# Fitting a helical minibinder to a DUF222 protein

How do you cover a surface where greasy and charged side chains sit side by side? This site, on a DUF222 domain-containing protein from Pseudonocardiaceae, mixes leucines, alanines and aromatic rings with arginine, lysine and glutamate. A binder has to bury the nonpolar parts without leaving the charges cut off from both water and partners.

Target sequence, possibly one domain of the protein: MGFGERARRVRNGRLAHGRRVAALCSCVRMYHPIGHRATLSFLEELAGPYQQHEMALLRALKALEASRTAWREEVAAYADSRVKQKQLGRRVPADGGPPSGRMGGHWYASTPDVSRRAALHALKLWELEPGAEDEEVRSLVRSCIATGGRLTEEQLRTASNRPEFRWPMTLVASAAGAVRA

Starting binder, 73 residues forming two helices: MSDDDDEEIEELQRLLAELLEDLENKFRYLSRIMREEGGSMSPEGREEVIYRLAVTAARIFYAAHLLRALRRM

The two are predicted to dock like this:
Amino acid sequence: MGFGERARRVRNGRLAHGRRVAALCSCVRMYHPIGHRATLSFLEELAGPYQQHEMALLRALKALEASRTAWREEVAAYADSRVKQKQLGRRVPADGGPPSGRMGGHWYASTPDVSRRAALHALKLWELEPGAEDEEVRSLVRSCIATGGRLTEEQLRTASNRPEFRWPMTLVASAAGAVRA
Amino acid sequence: MSDDDDEEIEELQRLLAELLEDLENKFRYLSRIMREEGGSMSPEGREEVIYRLAVTAARIFYAAHLLRALRRM
Repeated sequence: MGFGERARRVRNGRLAHGRRVAALCSCVRMYHPIGHRATLSFLEELAGPYQQHEMALLRALKALEASRTAWREEVAAYADSRVKQKQLGRRVPADGGPPSGRMGGHWYASTPDVSRRAALHALKLWELEPGAEDEEVRSLVRSCIATGGRLTEEQLRTASNRPEFRWPMTLVASAAGAVRA
Repeated sequence: MSDDDDEEIEELQRLLAELLEDLENKFRYLSRIMREEGGSMSPEGREEVIYRLAVTAARIFYAAHLLRALRRM
């Protein structure tokens, strides 16, 4: 049973509300861009208490569908780009591959390096978004991802010198701190 | 495309803008705590703040992604 069939069950007013909520949870199991639990938590914070209220439930589903549609359009655009690259003789895809609809495991799982993995995951999401960030920031983020947070002292100074560059540099410093701790 | 659908999309956009502002405020708060108090925290306390920072950052990027997706509708 696919995503669309589960979404129709969410909208089916003949089903008991609990069954409709279970269908939303199944939709998230099939598409959870920030992890299953985190996606459900985000939808509740955005749309309201969908476990109790029909309008919150339908709003959550609409948000999830819009997100999934955008992701599927990105996958289709990647596929079209690959056809053109193959026509130009480029048989090996560039780094990155197709856009993932899965962005990692469950963020609430307890492990010794949970903080490091969470920070690296958020940096991977940041790198996927188009932006006007300067190349120094992008290069440092790539290095942090590639090394698992093992940065040189110079790289750590660079991250520390840019506290106004908000959260990419804070995550780099946090990931590096988690490695040293 | 019905006026009801447009109103639902506009409502989601409004809710997202409010959520995004709250998430950015939370991220700034957690960042300040890590910067000012991180060195004196237990290892477990630091790990919790870093985890919360990473979760909050992921939510900010997902909210921004969703906002762009809604604008296409």

All structures and outcomes here were computed, and none was checked by experiment.

## 1. Y51→S

Y51→S, in binder helix 2, left predicted binding about unchanged. The tyrosine had rested against the target's W107 and Y108 and hydrogen-bonded to their backbone, whereas serine made no lasting contact. The binder shifted and also lost contacts with target T170, W126 and W167. These losses do not explain the level result, and the starting design was kept.

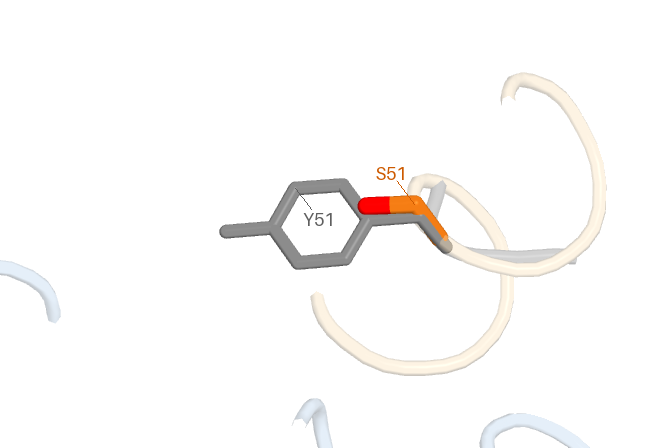
Y51→S with the old binder laid onto the new pose and no target residue close enough to draw; close-ups show old side chains in gray, new ones in orange and target residues in blue. Each close-up shows one of several predicted models, with close polar atoms joined by dashes; the text counts only contacts that most of the models share.

## 2. L12→Y

L12→Y, in binder helix 1, caused a large predicted loss and was dropped. Leucine had nestled among the target's L46, R59, K62 and A63, where the hydrocarbon stems of arginine and lysine can serve as nonpolar walls. The tyrosine design could not be placed reliably on the target. Its longer, rigid ring may not have fitted that space.

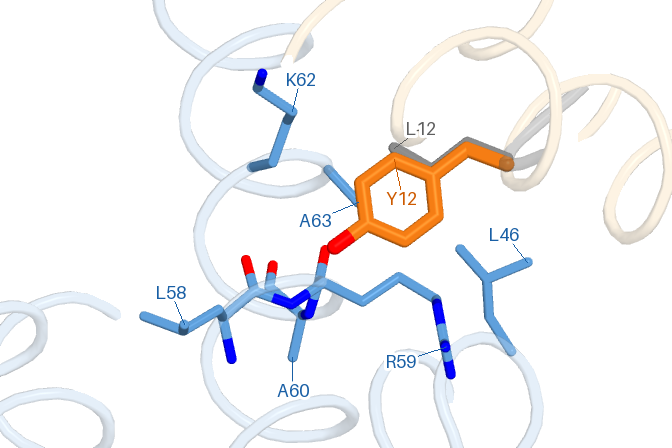
L12→Y laid onto the earlier pose, with target L46, R59, K62 and A63.

## 3. L70→R

With L70→R, near the end of binder helix 2, the design ranked far worse and was discarded. Leucine had covered the target's A66, and without it no dependable binding mode emerged. The loss of a well-matched nonpolar contact is a plausible cause, perhaps compounded by a positive charge near target K62.

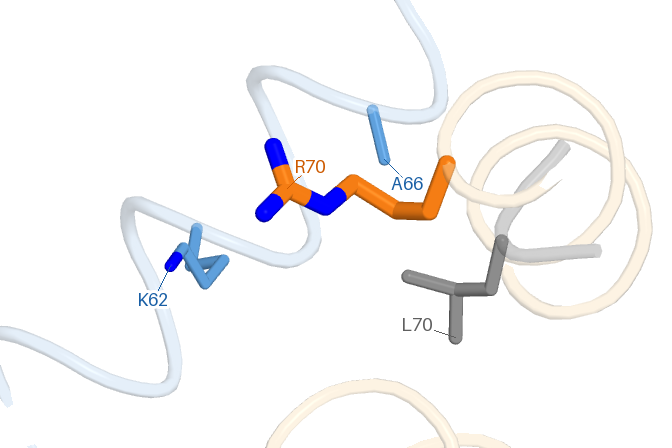
L70→R laid onto the earlier pose, with target K62 and A66.

## 4. L15→I and L70→I

Combining binder L15→I and L70→I reduced predicted binding sharply, and neither was kept. The leucines had lain against target R59 and A66, respectively, and the new design's placement was uncertain. Isoleucine is just as greasy but branches closer to the backbone, which changes its shape and suits helices less well. Either mutation, or both, could have been responsible.

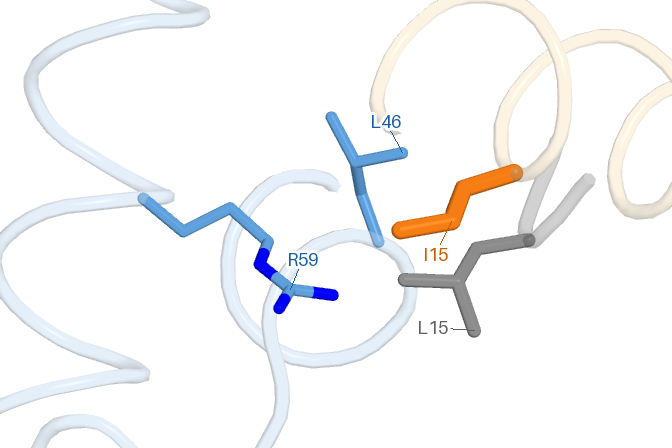
L15→I with target L46 and R59.

## 5. L16→G

L16→G, in binder helix 1, gave a predicted gain and became the best design so far. Leucine had pressed against target L46, which glycine only grazed. Elsewhere, binder H65 gained a hydrogen bond to the backbone of target S67, while binder L53 and L66 lost contact with target T170 and S67, respectively.

Glycine usually destabilizes a helix, and the contacts offer no clear explanation. Removing bulk may have let the binder settle more comfortably.

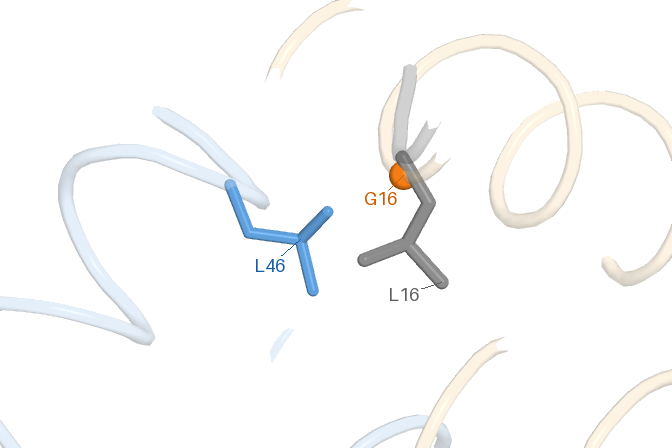
L16→G beside target L46, with the old binder laid onto the new pose.

## 6. I9→L and A58→N

The pair I9→L, in binder helix 1, and A58→N, in helix 2, ranked about level with the best design so far and was set aside. Position 9 went from no regular contact to brushing target K62. Asparagine skimmed target I34, as alanine had, and also A109.

The binder moved, gaining a salt bridge from its R35 to target E133 but losing the one from its D5 to target K62. Such exchanges may have cancelled out.

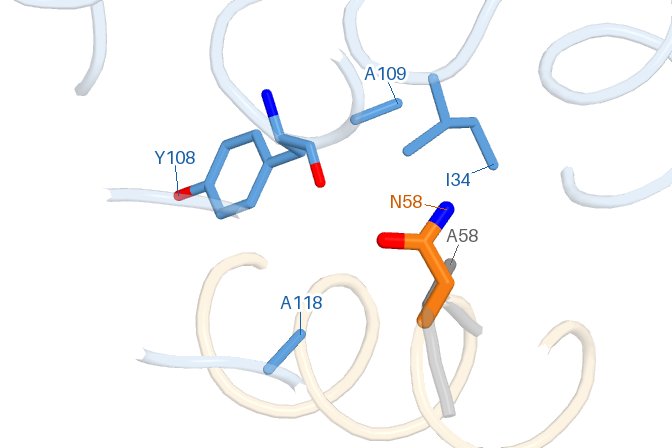
A58→N with target I34, Y108, A109 and A118.

## 7. R59→V

Predicted binding was reduced by R59→V in binder helix 2, so arginine stayed. It had done several jobs on the target, leaning on F42, hydrogen-bonding to S41 and forming a salt bridge with E45. Valine retained only the F42 contact. This suggests that the charged tip mattered, since a short hydrocarbon cannot serve the polar groups beside that ring.

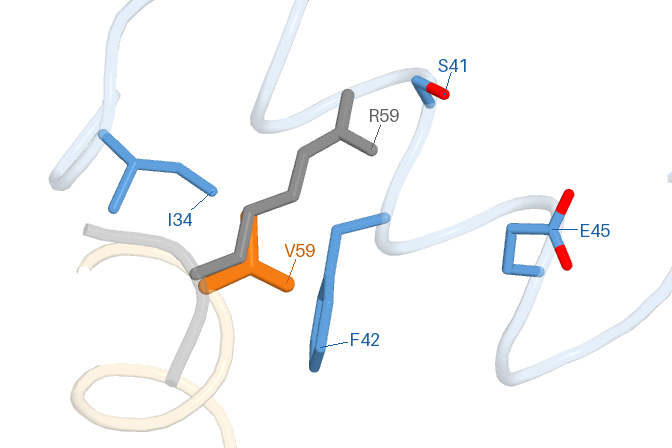
Binder R59→V with target I34, S41, F42 and E45.

## 8. S31→T

S31→T, in binder helix 1, made no appreciable difference to predicted binding and was not adopted. Serine had no persistent partner, while threonine, with its extra methyl, reached target W167. The binder shifted and its F61 met target H121, but the added contacts did not translate into a better rank.

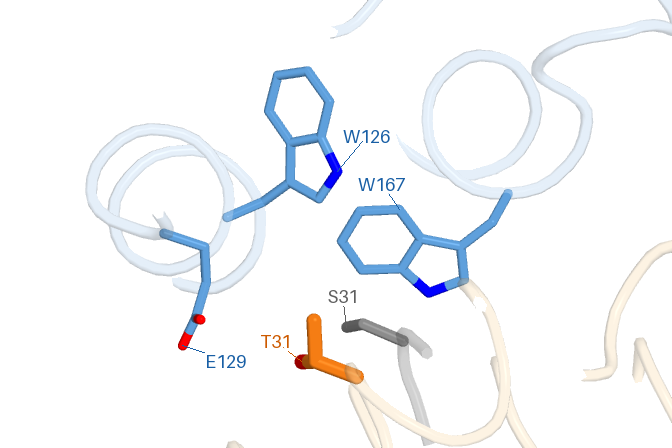
S31→T with target W126, E129 and W167.

## 9. F61→E and Y62→W

Together, F61→E and Y62→W in binder helix 2 improved predicted binding, and both were carried forward. In the best design so far, F61 had no stable hold on the target. Glutamate formed a salt bridge with target R117 and a hydrogen bond to Y108.

Y62 had occupied a pocket lined by the target's P33, I34, F42 and S67. Tryptophan kept those contacts and a hydrogen bond to S67, and also reached T39, L43, L64 and W107. As the binder repositioned, its F27 moved from target W167 to L125. Both charge pairing and fuller burial make chemical sense, but neither mutation was tested alone.

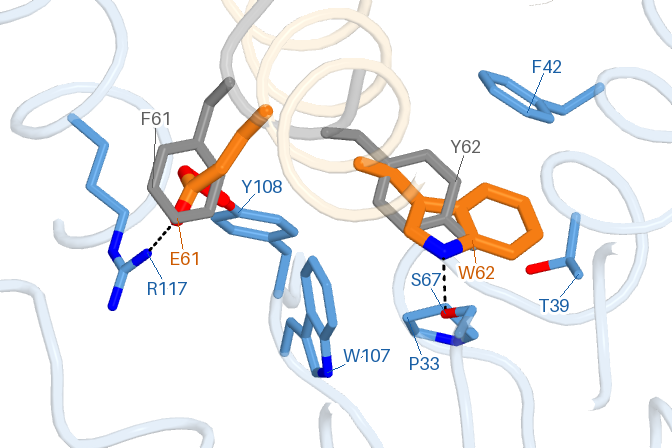
F61→E and Y62→W with target P33, T39, F42, S67, W107, Y108 and R117.

## 10. A57→F

A57→F, in binder helix 2, ranked better and became the best design so far. Alanine had touched only target H121, whereas phenylalanine spread across R117, A118 and H121. The ring probably covered surface that a methyl group had left open. Binder F27, R35 and I50 also picked up contacts with target A118, W126 and W167, respectively.

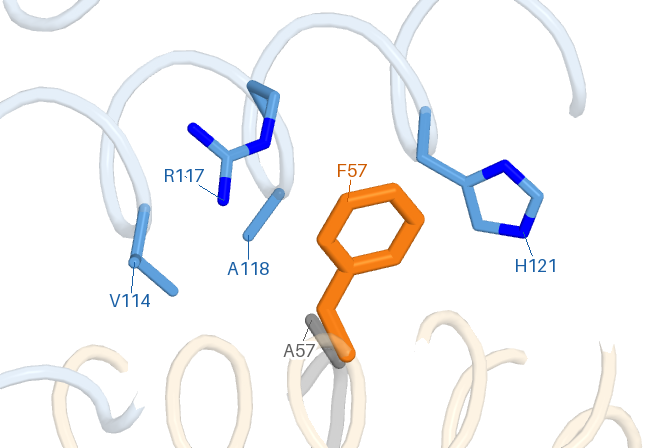
A57→F with target V114, R117, A118 and H121.

## 11. R35→S

Predicted binding held about steady with R35→S in binder helix 1, and arginine was retained. It had lain against the target's W126 and E164 and formed a salt bridge with E129. Serine touched W167 instead, while binder S31 gained hydrogen bonds to that tryptophan and binder E8 met target K62. These new interactions may have compensated for the missing bridge.

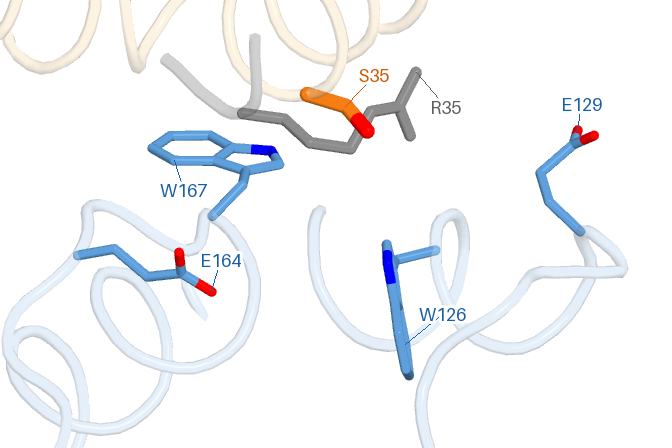
R35→S with target W126, E129, E164 and W167.

## 12. L12→W and L15→W

Introducing L12→W and L15→W into binder helix 1 brought a predicted loss, and both were rejected. Position 12 still touched target R59 and K62 but let go of L46 and A63, while position 15 swapped target R59 for L46. Binder D5 lost its salt bridge to target K62, and binder I50 and L53 left target W167.

The bulky rings may have displaced the helix, although their separate effects are unknown. A new hydrogen bond from binder R46 to target T170 did not make up the difference.

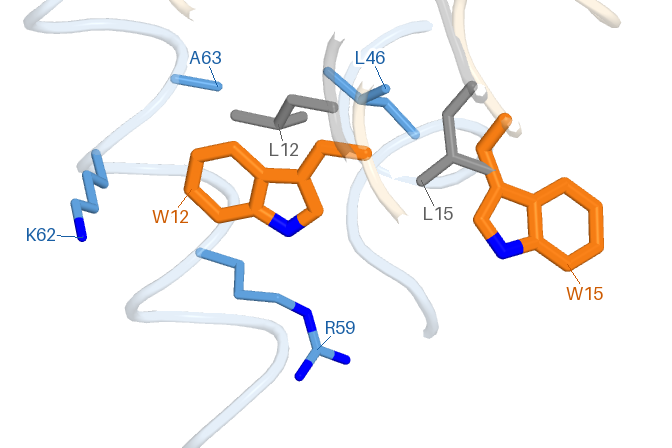
L12→W and L15→W with target L46, R59, K62 and A63.

## 13. E24→D

The design with E24→D in binder helix 1 ranked about the same and was not kept. Glutamate had hydrogen-bonded to target H121, while aspartate, one methylene shorter, found no consistent partner. That bond apparently contributed little, perhaps because water could replace it.

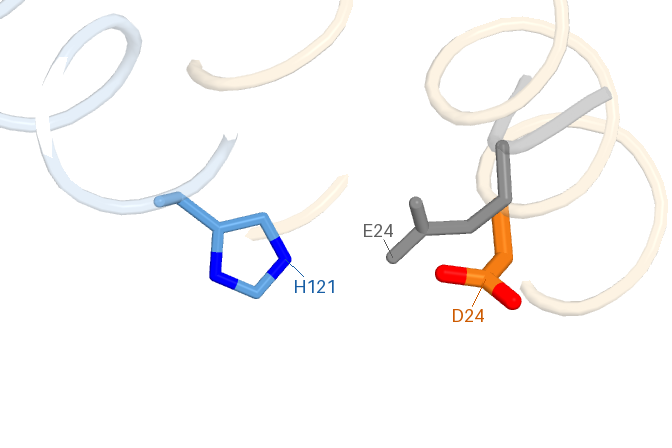
E24→D with target H121.

## 14. R68→M and A69→P

R68→M with A69→P, late in binder helix 2, reduced predicted binding, so neither went forward. Methionine removed a positive charge near target R102 but formed no lasting contact. Proline sat more firmly against target A66 and A70 than alanine had, yet binder H65 lost a hydrogen bond to target S67.

Proline lacks the backbone NH needed for helical hydrogen bonding, so local distortion is a reasonable suspect. The paired mutations leave that unproven.

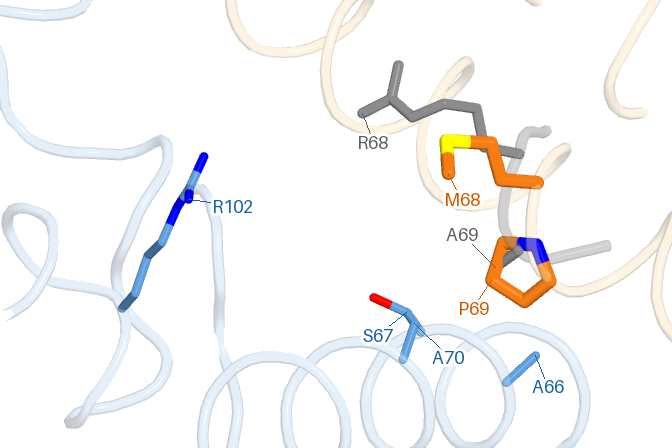
R68→M and A69→P with target A66, S67, A70 and R102.

## 15. E11→L

E11→L, in binder helix 1, produced neither a predicted gain nor a loss, and glutamate stayed. It had only brushed target R59, whereas leucine settled against it. Binder L15 lost its own contact with that arginine, so one leucine seems merely to have replaced another.

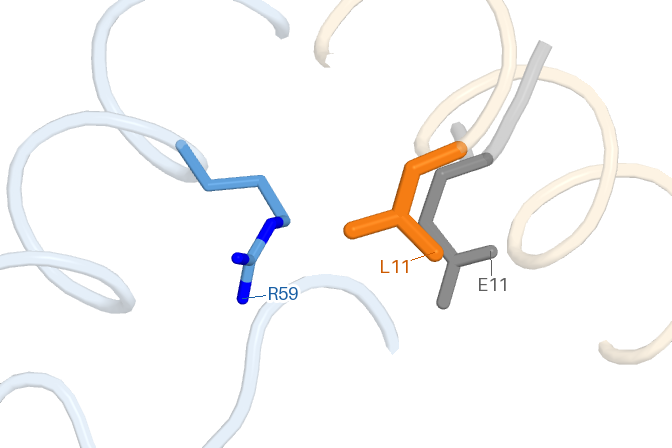
E11→L with target R59.

## 16. L12→F

With L12→F in binder helix 1, the design ranked worse and was dropped. Phenylalanine kept leucine's contacts with target L46 and R59 and added A47, but lost K62 and A63. Binder L15 came away from target R59, and binder I50 and L53 from target W167, despite some new contacts elsewhere.

Every design with an aromatic residue at position 12 ranked worse. Since phenylalanine has no hydroxyl, size and shape are a likelier common cause than polarity.

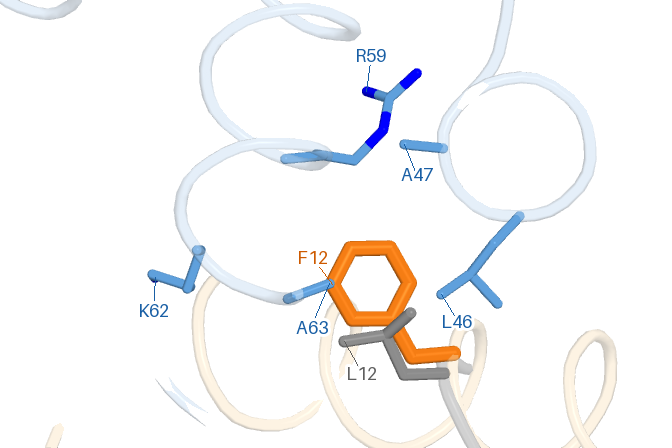
L12→F with target L46, A47, R59, K62 and A63.

## What this target wants from a binder

The best design overall carried L16→G, A57→F, F61→E and Y62→W. It ranked far better than the start, and its interface was predicted with confidence.

Final sequence: MSDDDDEEIEELQRLGAELLEDLENKFRYLSRIMREEGGSMSPEGREEVIYRLAVTFARIEWAAHLLRALRRM

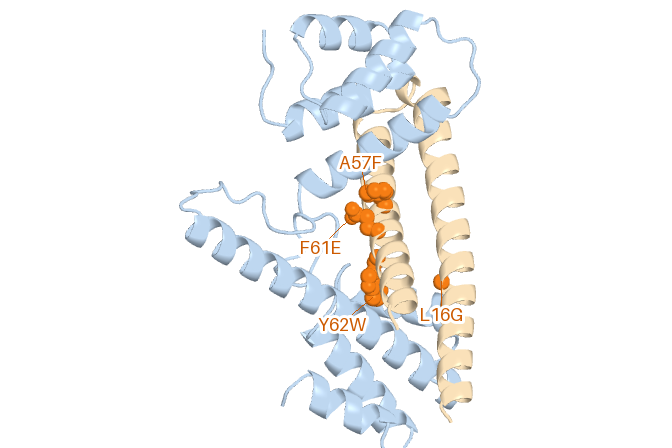
The final complex, with the target pale blue, the binder pale orange and side chains that differ from the start as orange spheres.

On binder helix 2, the predictions favor an aromatic ring at 57 across target R117, A118 and H121, and arginine at 59 paired with target E45. They also favor the combination of glutamate at 61, facing target R117, and tryptophan at 62, filling the pocket around target P33, I34, F42 and W107.

On helix 1, they favor leucine at 12 against target L46, R59, K62 and A63, and glycine over leucine at 16. Leucine remains the best-supported choice at binder positions 15 and 70, although 15 was only changed in pairs. The mutations tried at 11, 24, 31, 35 and 51 mattered little, even when they removed a hydrogen bond or salt bridge.

The predictions argue against aromatics at binder position 12, valine at 59 and arginine at 70, and against the paired isoleucines at 15 and 70 or methionine and proline at 68 and 69. Extra bulk appears useful where this target has room for it, and a charge where it has an opposite charge within reach.